# Antibody Replacements at the Surface of a Nostocales Phage Tail Protein

The target is a phage tail protein from Nostocales, possibly a single domain of it: MKPIRQGDVILLPVQQVEGQKIPHLTLAEGEVTGHKHRITEGNAELYEKDSTLYLRVFSESALLAHEEHKAISIPQGDWMVKIQREYEPEGWRYVAD

The starting antibody Fv, with heavy (H:) and light (L:) chains each numbered sequentially, is: VH: EVQLVESGGGLVQPGGSLRLSCAASGFSVSDYGIHWVRQAPGKGLEWVAKIWLGDDEKYYADSVKGRFTISADTSKNTAYLQMNSLRAEDTAVYYCSRYDPSLGAFAFAYWGQGTLVTVSS VL: DIQMTQSPSSLSASVGDRVTITCRASQDIDDELAWYQQKPGKAPKLLIYSADTLQSGVPSRFSGSRSGTDFTLTISSLQPEDFATYYCQQLYADPPTTFGQGTKVEIK

Predicted complex (target, then binder):
């Protein structure tokens, strides 16, 4: 079981997603820049429970993109989305519906 | 095996319209974005448009915005490029193409063979 | 807009030669660059992505490298099937909208 990271966004493998499906694929958005961590390829769905986002990837892989970070491949499966600030100038937030 | 097959090219007069098709096999157009890339005779490659049904967003090059419309029909597993108000500078071979997300990059791993559009009086 | 300046526009070489083609980005794009090969009448074929990663099925005589905003495609020993036009493309944006102008590699 290995976490996947793009900048401050971390995806942790989970046994199942929780909560209600939301109608978009943006995992996080920079509060100053408006730049987004978002799924741009593959069959995936986001879910939200208690202000926590979960990602389900149905296809063999999906592509997570961001304007300032290298795109990364996300394998099929269920993931919990976490945001960790590791440097100072920008905040990130979950993008709930 | 992933395949893309373009069709619908031909000769059209300036100001006319044409619809291109990109028939996909080996994957669902509901899962992956389809791009159009064109190449004028003797010239380089120019990105034209993208559709990805996952986020319901469509993207266009400035040179075609307002004139071209990209769409997809999941029941036929086919993407379309509706080209209106055609100009001589739209003369090109039109390719459809797709990423391979497993590469972790926006690289065009799959291409069709292209369809020729000629806009001439 | 990110400009991609590719050079040379054409070159002549013999089978067995070492060939280099360069592409310069107008701004930092990290390693987000692809190289394509295109033969007359055919679609482009992906050779390299992420500056230096070889696509599956591409011969090992092809390699890519990066120094800052300068990117290089190298063919270590040119083969008859390598006479083609080569394009770079920045992958920094989605969709990746900018290609280099191309380099035609011809028989000397």
């Amino acid at each position: 079981m290995k976490p996947i990271r793009q900048g401050d966004v971390i995806l942790l493998p989970v046994q199942q997603v929780e909560g209600q499906k939301i109608p978009h694929l943006t995992l996080a958005e920079g509060e100053v820049t408006g730049h987004k961590h978002r799924i741009t390829e593959g069959n995936a769905e986001l879910y939200e429970k208690d202000s926590t986002l979960y990602l389900r990837v149905f296809s063999e892989s999906a592509l997570l993109a961001h304007e300032e970070h290298k795109a990364i491949s996300i394998p099929q499966g269920d993931w919990m989305v976490k945001i960790q600030r590791e440097y100072e100038p920008e905040g990130w937030r979950y993008v709930a519906d | 095996e992933v395949q893309l097959v373009e069709s619908g090219g031909g000769l059209v007069q300036p100001g006319g319209s044409l619809r291109l098709s990109c028939a996909a096999s080996g994957f669902s157009v509901s899962d992956y974005g389809i791009h159009w890339v064109r190449q004028a005779p003797g010239k380089g490659l120019e990105w034209v448009a993208k559709i990805w049904l996952g986020d319901d967003e469509k993207y266009y090059a400035d040179s075609v915005k307002g004139r071209f419309t990209i769409s997809a029909d999941t029941s036929k597993n086919t993407a379309y490029l509706q080209m209106n108000s055609l100009r001589a500078e739209d003369t090109a071979v039109y390719y459809c193409s797709r990423y391979d997300p497993s590469l972790g990059a926006f690289a065009f791993a799959y291409w069709g063979q292209g369809t020729l559009v000629t806009v001439s009086s | 807009d990110i400009q991609m300046t590719q050079s040379p526009s054409s070159l002549s070489a013999s089978v067995g030669d070492r060939v280099t083609i360069t592409c310069r980005a107008s701004q930092d794009i990290d390693d987000e660059l692809a190289w394509y090969q295109q033969k007359p009448g055919k679609a482009p074929k992906l050779l390299i992505y992420s500056a230096d990663t070889l696509q599956s099925g591409v011969p090992s005589r092809f390699s890519g490298s990066r120094s800052g905003t300068d990117f290089t495609l190298t063919i270590s020993s040119l083969q008859p099937e390598d006479f083609a036009t080569y394009y770079c493309q920045q992958l920094y944006a989605d969709p990746p909208t900018t290609f280099g102008q191309g380099t035609k590699v011809e028989i000397k």

All structures and binding changes described here are model predictions, not laboratory measurements.

## 1. H:D31->S and L:S50->Y

H:D31, in CDR-H1, hydrogen-bonds backbone to backbone with target G42, and both bonds to and rests against target N43. L:S50, in CDR-L2, only grazes target K70. Together the replacements are predicted to destabilize the complex, and no reliable pose emerges. Serine may be too short to engage N43 as aspartate does, or tyrosine may crowd K70.

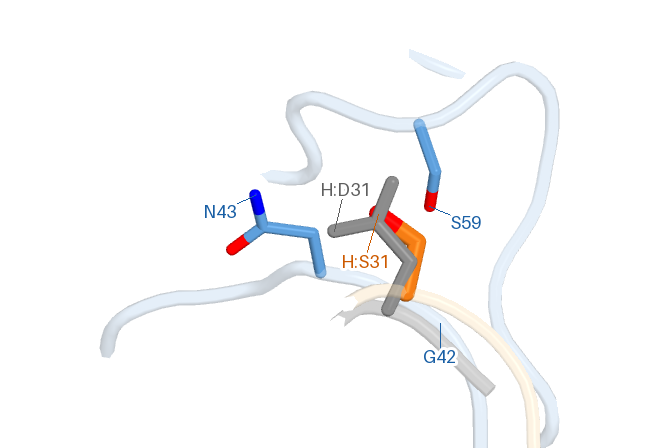
H:D31->S beside target G42, N43 and S59, with the old side chain gray, the new one orange and target residues blue. Only one of the repeated predictions is pictured each time, with dashes for its possible hydrogen bonds; the discussion ignores those that don't recur across predictions.

## 2. H:Y32->E and L:S50->G

H:Y32, in CDR-H1, lies against target G42, while L:S50 is at the fringe near target K70. The predicted effect is strongly negative. The model cannot place this mutant with confidence, plausibly because glutamate removes an aromatic face and brings negative charge near target E41.

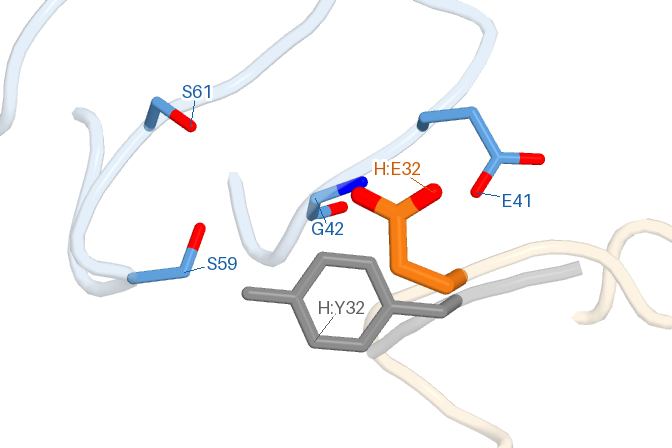
H:Y32->E with target E41, G42, S59 and S61.

## 3. H:P101->Q and L:D94->N

H:P101, in CDR-H3, nestles against target E41, S61 and A62, and its backbone hydrogen-bonds to target S73. L:D94, in CDR-L3, brushes target T40. By the model, the mutant is far less likely to bind, and its pose is uncertain. Proline's compact ring probably both fits this site and stiffens the loop, although the lost light-chain charge could also matter.

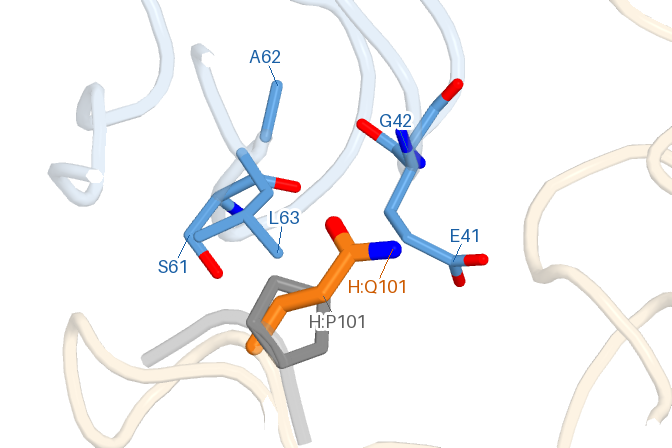
H:P101->Q among target E41, S61, A62 and L63.

## 4. H:S102->L and L:D31->Y

H:S102, in CDR-H3, makes a backbone hydrogen bond with target S61, and L:D31, in CDR-L1, forms a salt bridge with target K70. The pair is predicted to destabilize the complex severely, leaving no dependable pose. Tyrosine cannot keep the salt bridge, and leucine may be ill suited to the polar surroundings of target E60.

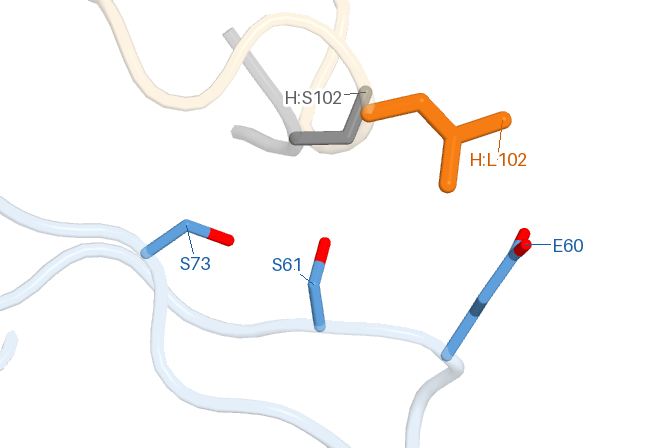
H:S102->L near target E60, S61 and S73.

## 5. H:Y99->F

H:Y99, in CDR-H3, presses on target E41. Removing its hydroxyl has an essentially neutral predicted effect, and the working design stays the same. Phenylalanine keeps the E41 contact, suggesting that the hydroxyl is dispensable. Elsewhere, H:D31 gains contact with target S59 and H:W52 bonds to the backbone of target G42, while H:D55 loses its salt bridge to target R38.

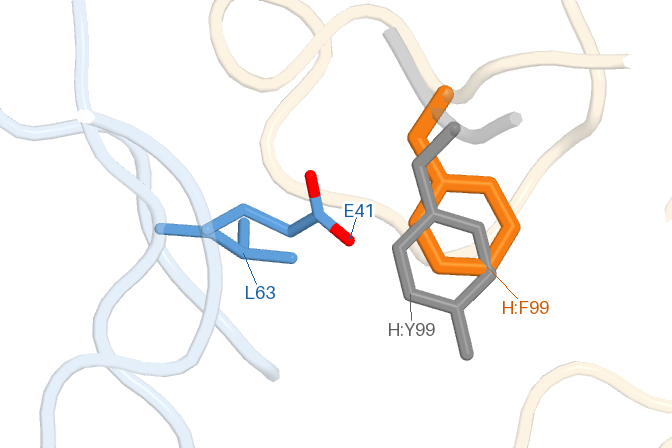
H:Y99->F beside target E41 and L63.

## 6. H:Y32->Q

Here H:Y32, which covers target G42, is replaced alone. The model finds binding much less likely and settles on no convincing pose. Because glutamine is neutral, charge repulsion need not explain mutant 2. The likelier common cause is loss of the ring, whose flat face suits the exposed backbone of a glycine.

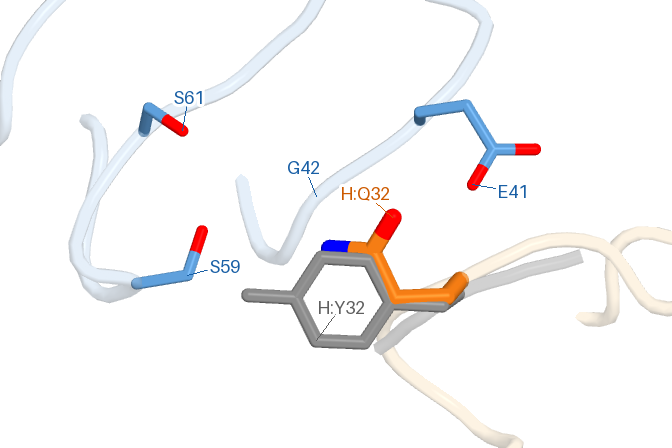
H:Y32->Q with target E41, G42, S59 and S61.

## 7. H:D31->Q and H:G104->K

H:D31 holds target G42 and N43, while H:G104, in CDR-H3, skims target L63, A71, I72 and S73. A large destabilization of the complex is predicted, with no trustworthy pose. Lysine may find no room where glycine lies close to the target, and glutamine may overreach N43.

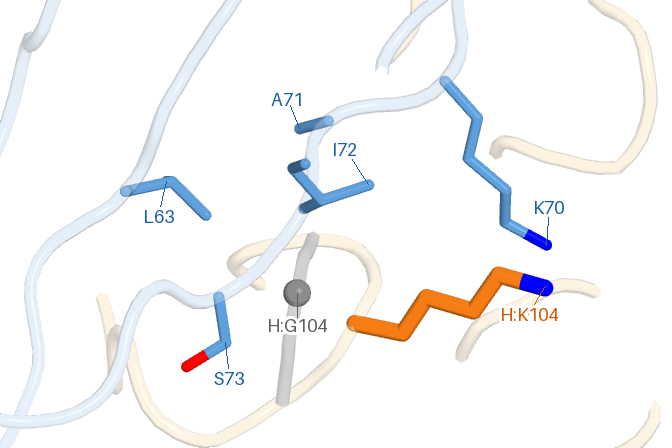
H:G104->K near target L63, A71, I72 and S73.

## 8. H:D31->S and L:E32->Y

The replacement of H:D31, the partner of target G42 and N43, is now paired with one at L:E32, a CDR-L1 residue resting on target K70. The predicted effect is sharply negative, and the pose is unresolved. Mutant 1 shares the serine but suffers less, which hints that tyrosine costs more at L:32 than at L:50, perhaps by removing an acid beside the lysine.

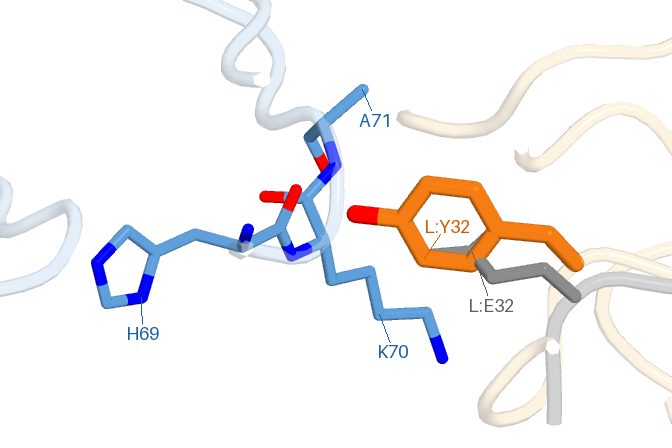
L:E32->Y beside target H69, K70 and A71.

## 9. H:S102->R and H:F106->H

H:S102 bonds to target S61 through its backbone, and H:F106, also in CDR-H3, lies on the nonpolar target residues L63, A65 and A71. These replacements are predicted to stabilize the complex greatly, and the mutant becomes the working design.

H:R102 keeps the S61 bond, lies along target E60 and forms a salt bridge with it. H:H106 retains only L63 of the nonpolar contacts but adds a hydrogen bond to target T40. CDR-H1 also engages further, H:D31 with the target's N43 backbone and S59, and H:Y32 with target E41. The salt bridge from H:D55 to target R38 and the contact of L:E32 with target K70 disappear. Better pairing of polar groups probably explains the gain, though neither replacement can be credited alone.

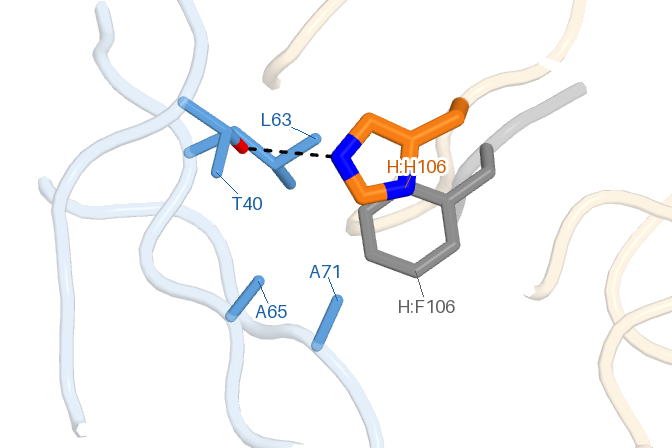
H:F106->H among target T40, L63, A65 and A71.

## 10. H:G33->A and H:R102->V

H:G33, in CDR-H1, makes a backbone hydrogen bond with target E41, and H:R102 pairs with target E60 and S61. This mutant is much less likely to bind, according to the model, which offers no firm pose. Valine forfeits the salt bridge, and even alanine's methyl group may obstruct the close approach to E41.

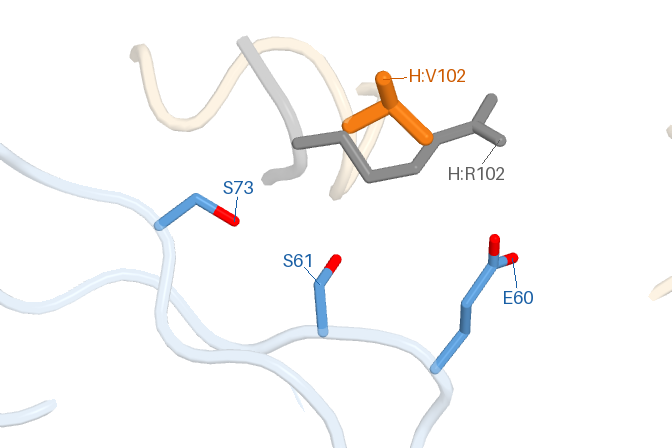
H:R102->V near target E60, S61 and S73.

## 11. H:P101->H and H:G104->W

In the working design, H:P101 touches target E41, S61, A62 and L63 and bonds to target S73. H:G104 lightly meets target L63 and A71 to S73. The predicted effect is heavily negative, and no clear pose is found. Aromatic side chains at these closely fitted positions probably push CDR-H3 off the surface.

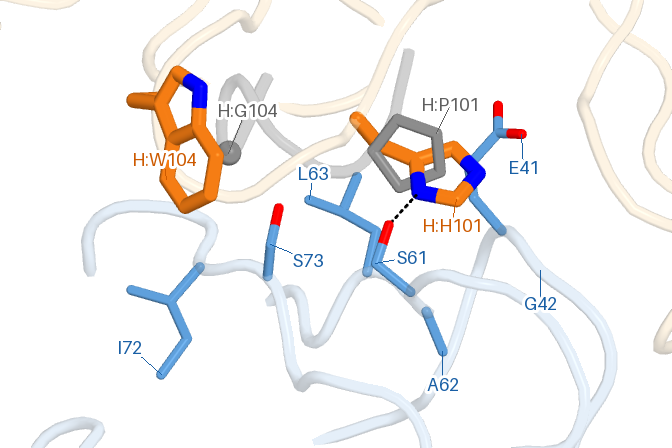
H:P101->H and H:G104->W with target E41, S61, A62, L63, I72 and S73.

## 12. H:G54->I and H:H106->G

H:G54, in CDR-H2, has a glancing contact with target L25, while H:H106 bonds to target T40 and leans on target L63. The model predicts a much less stable complex and cannot fix its pose. Glycine gives up the histidine's side-chain contacts, and a branched isoleucine may strain the CDR-H2 turn.

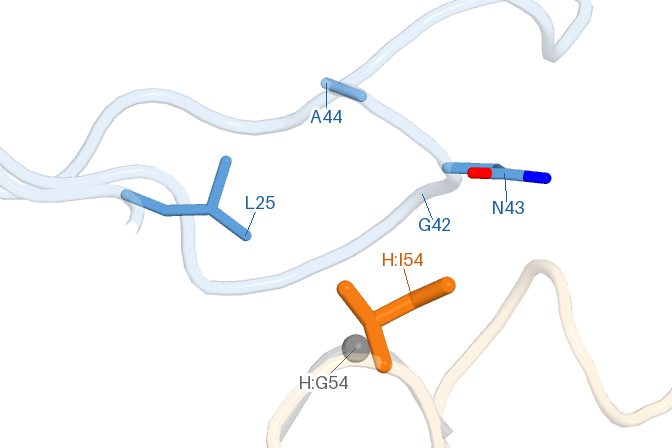
H:G54->I near target L25, G42, N43 and A44.

## 13. H:Y99->L and H:A105->S

H:Y99 rests on target E41, and H:A105, further along CDR-H3, grazes target L63. The predicted effect is positive, so both replacements enter the working design. Each new residue keeps its predecessor's contact, and H:D31 loses its backbone bond with target G42, so the contacts do not explain the gain. Leucine evidently can substitute for the ring, but the benefit could come from either position.

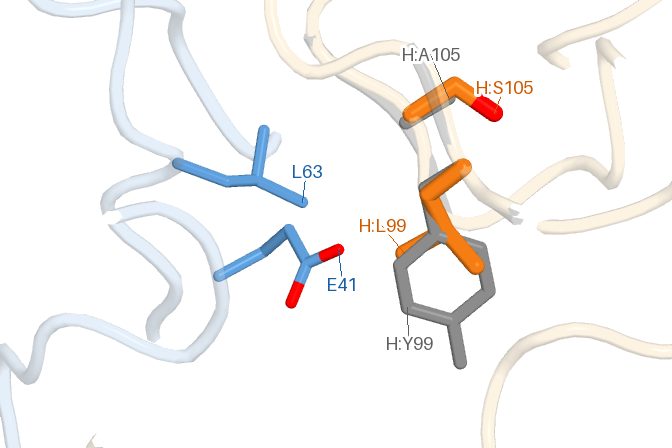
H:Y99->L and H:A105->S with target E41 and L63.

## 14. L:Y92->N

L:Y92, in CDR-L3, makes only marginal contact with target E67. By the model, the mutant is more likely to bind, and it is carried forward as the working design. Asparagine has no persistent contact with the target. Any benefit is presumably indirect, perhaps from removing bulk at the rim of the interface.

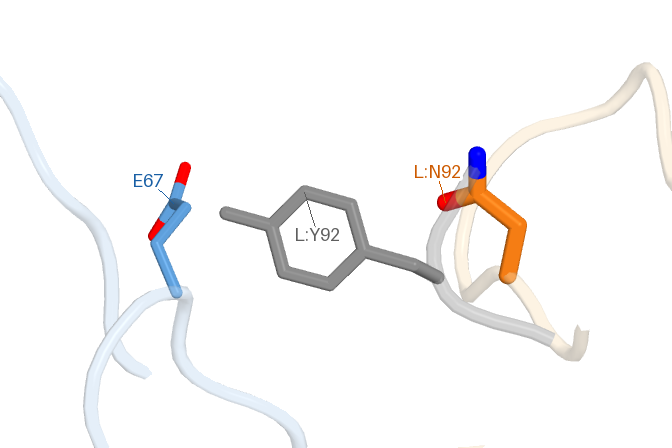
L:Y92->N near target E67.

## 15. H:L99->T

H:L99 sits against target E41. Threonine here is predicted to destabilize the complex substantially. It still touches E41, but H:W52 loses its hydrogen bond to that glutamate, and H:Y32 loses both its E41 contact and its bond to the target's E60 backbone. A new salt bridge from H:K50 to E41 and contact between H:W52 and target G42 do not compensate. Tyrosine, phenylalanine and leucine may all supply nonpolar bulk that keeps E41 in position, which threonine lacks.

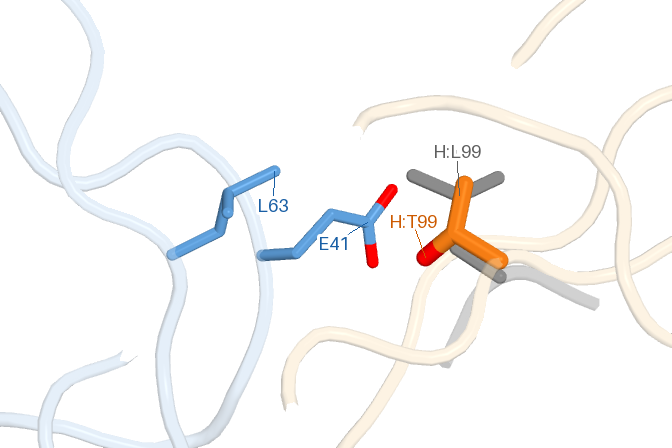
H:L99->T beside target E41 and L63.

## 16. H:P101->L and H:R102->S

H:P101 occupies the site lined by target E41, S61, A62 and L63, while H:R102 forms the salt bridge to target E60. Binding becomes far less likely in the model, and no pose is well supported. Serine, the starting residue, cannot form that bridge, and leucine probably disturbs the shape of the loop.

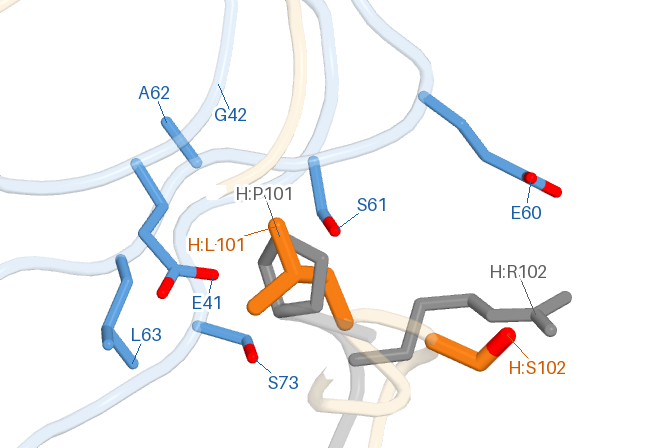
H:P101->L and H:R102->S with target E41, E60, S61, A62, L63 and S73.

## 17. H:P101->L and L:A93->P

H:P101, with its close fit and backbone bond to target S73, is replaced together with L:A93, a CDR-L3 residue that brushes target R38, T40 and A65. The predicted effect is strongly negative.

H:L101 touches the same residues as proline but loses the S73 bond. L:P93 settles on target L63, A65 and A71, L:D31 rests on target K70, and H:K50 bonds to target E41 and the T40 backbone. However, H:Y32 and H:W52 lose the same interactions as in mutant 15. The added contacts apparently cannot offset this rearrangement, although either replacement could cause it.

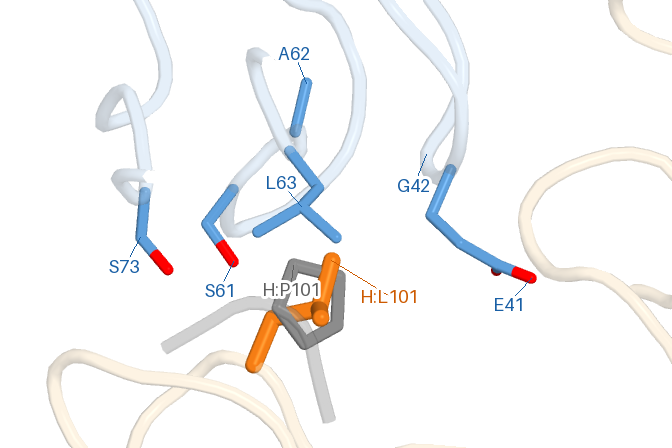
H:P101->L among target E41, S61, A62, L63 and S73.

## 18. H:Y32->L and H:L99->P

H:Y32 spans target E41, G42 and S59 and hydrogen-bonds to the target's E60 backbone, while H:L99 also presses on E41. The replacements are predicted to destabilize the complex markedly. H:L32 only skims E41 and G42, though H:P99 still contacts E41. H:D31 loses its side-chain hold on target N43, and H:K50 again pairs with E41 as H:W52 loses its bond there. Leucine probably lacks the reach and flat face of tyrosine, and proline may offer too little bulk or distort CDR-H3.

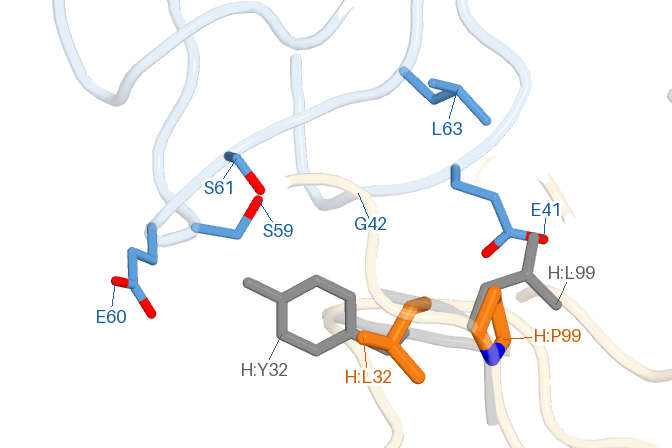
H:Y32->L and H:L99->P with target E41, G42, S59, E60 and L63.

## The resulting design and the target's preferences

Mutant 14 is the best design overall, carrying H:Y99->L, H:S102->R, H:A105->S, H:F106->H and L:Y92->N. Its interface is modelled with confidence, and it is predicted to be far more likely to bind than the starting antibody.

Its sequence is: VH: EVQLVESGGGLVQPGGSLRLSCAASGFSVSDYGIHWVRQAPGKGLEWVAKIWLGDDEKYYADSVKGRFTISADTSKNTAYLQMNSLRAEDTAVYYCSRLDPRLGSHAFAYWGQGTLVTVSS VL: DIQMTQSPSSLSASVGDRVTITCRASQDIDDELAWYQQKPGKAPKLLIYSADTLQSGVPSRFSGSRSGTDFTLTISSLQPEDFATYYCQQLNADPPTTFGQGTKVEIK

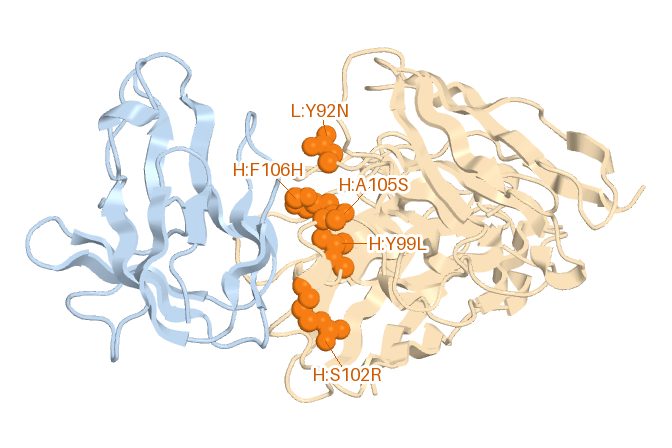
The final complex, with the target pale blue, the antibody pale orange and side chains that differ from the start as orange spheres.

The predictions favor an interface centered on target T40 to N43 and S59 to L63. Around E41 and G42, they favor tyrosine at H:32, glycine at H:33 and a sizeable nonpolar residue such as leucine at H:99. H:D31 holds target N43, and H:W52, which is never varied, covers target L25 and I39 to E41.

In CDR-H3, the model prefers a compact proline at H:101, glycine at H:104, arginine at H:102 to meet target E60, and histidine at H:106 to bridge target T40 and L63. Most of these preferences rest on paired replacements and are correspondingly tentative. At the edge, the acids L:D31 and L:D94 pair with target K70 and R38, and asparagine is favored over tyrosine at L:92.

The predictions argue against removing the H:32 ring, placing threonine or proline at H:99, adding bulk at H:101 or H:104, and giving up the charge at H:102. An extra salt bridge is not necessarily a gain: wherever H:K50 takes up target E41, the H:W52 bond to it is lost and predicted binding falls sharply.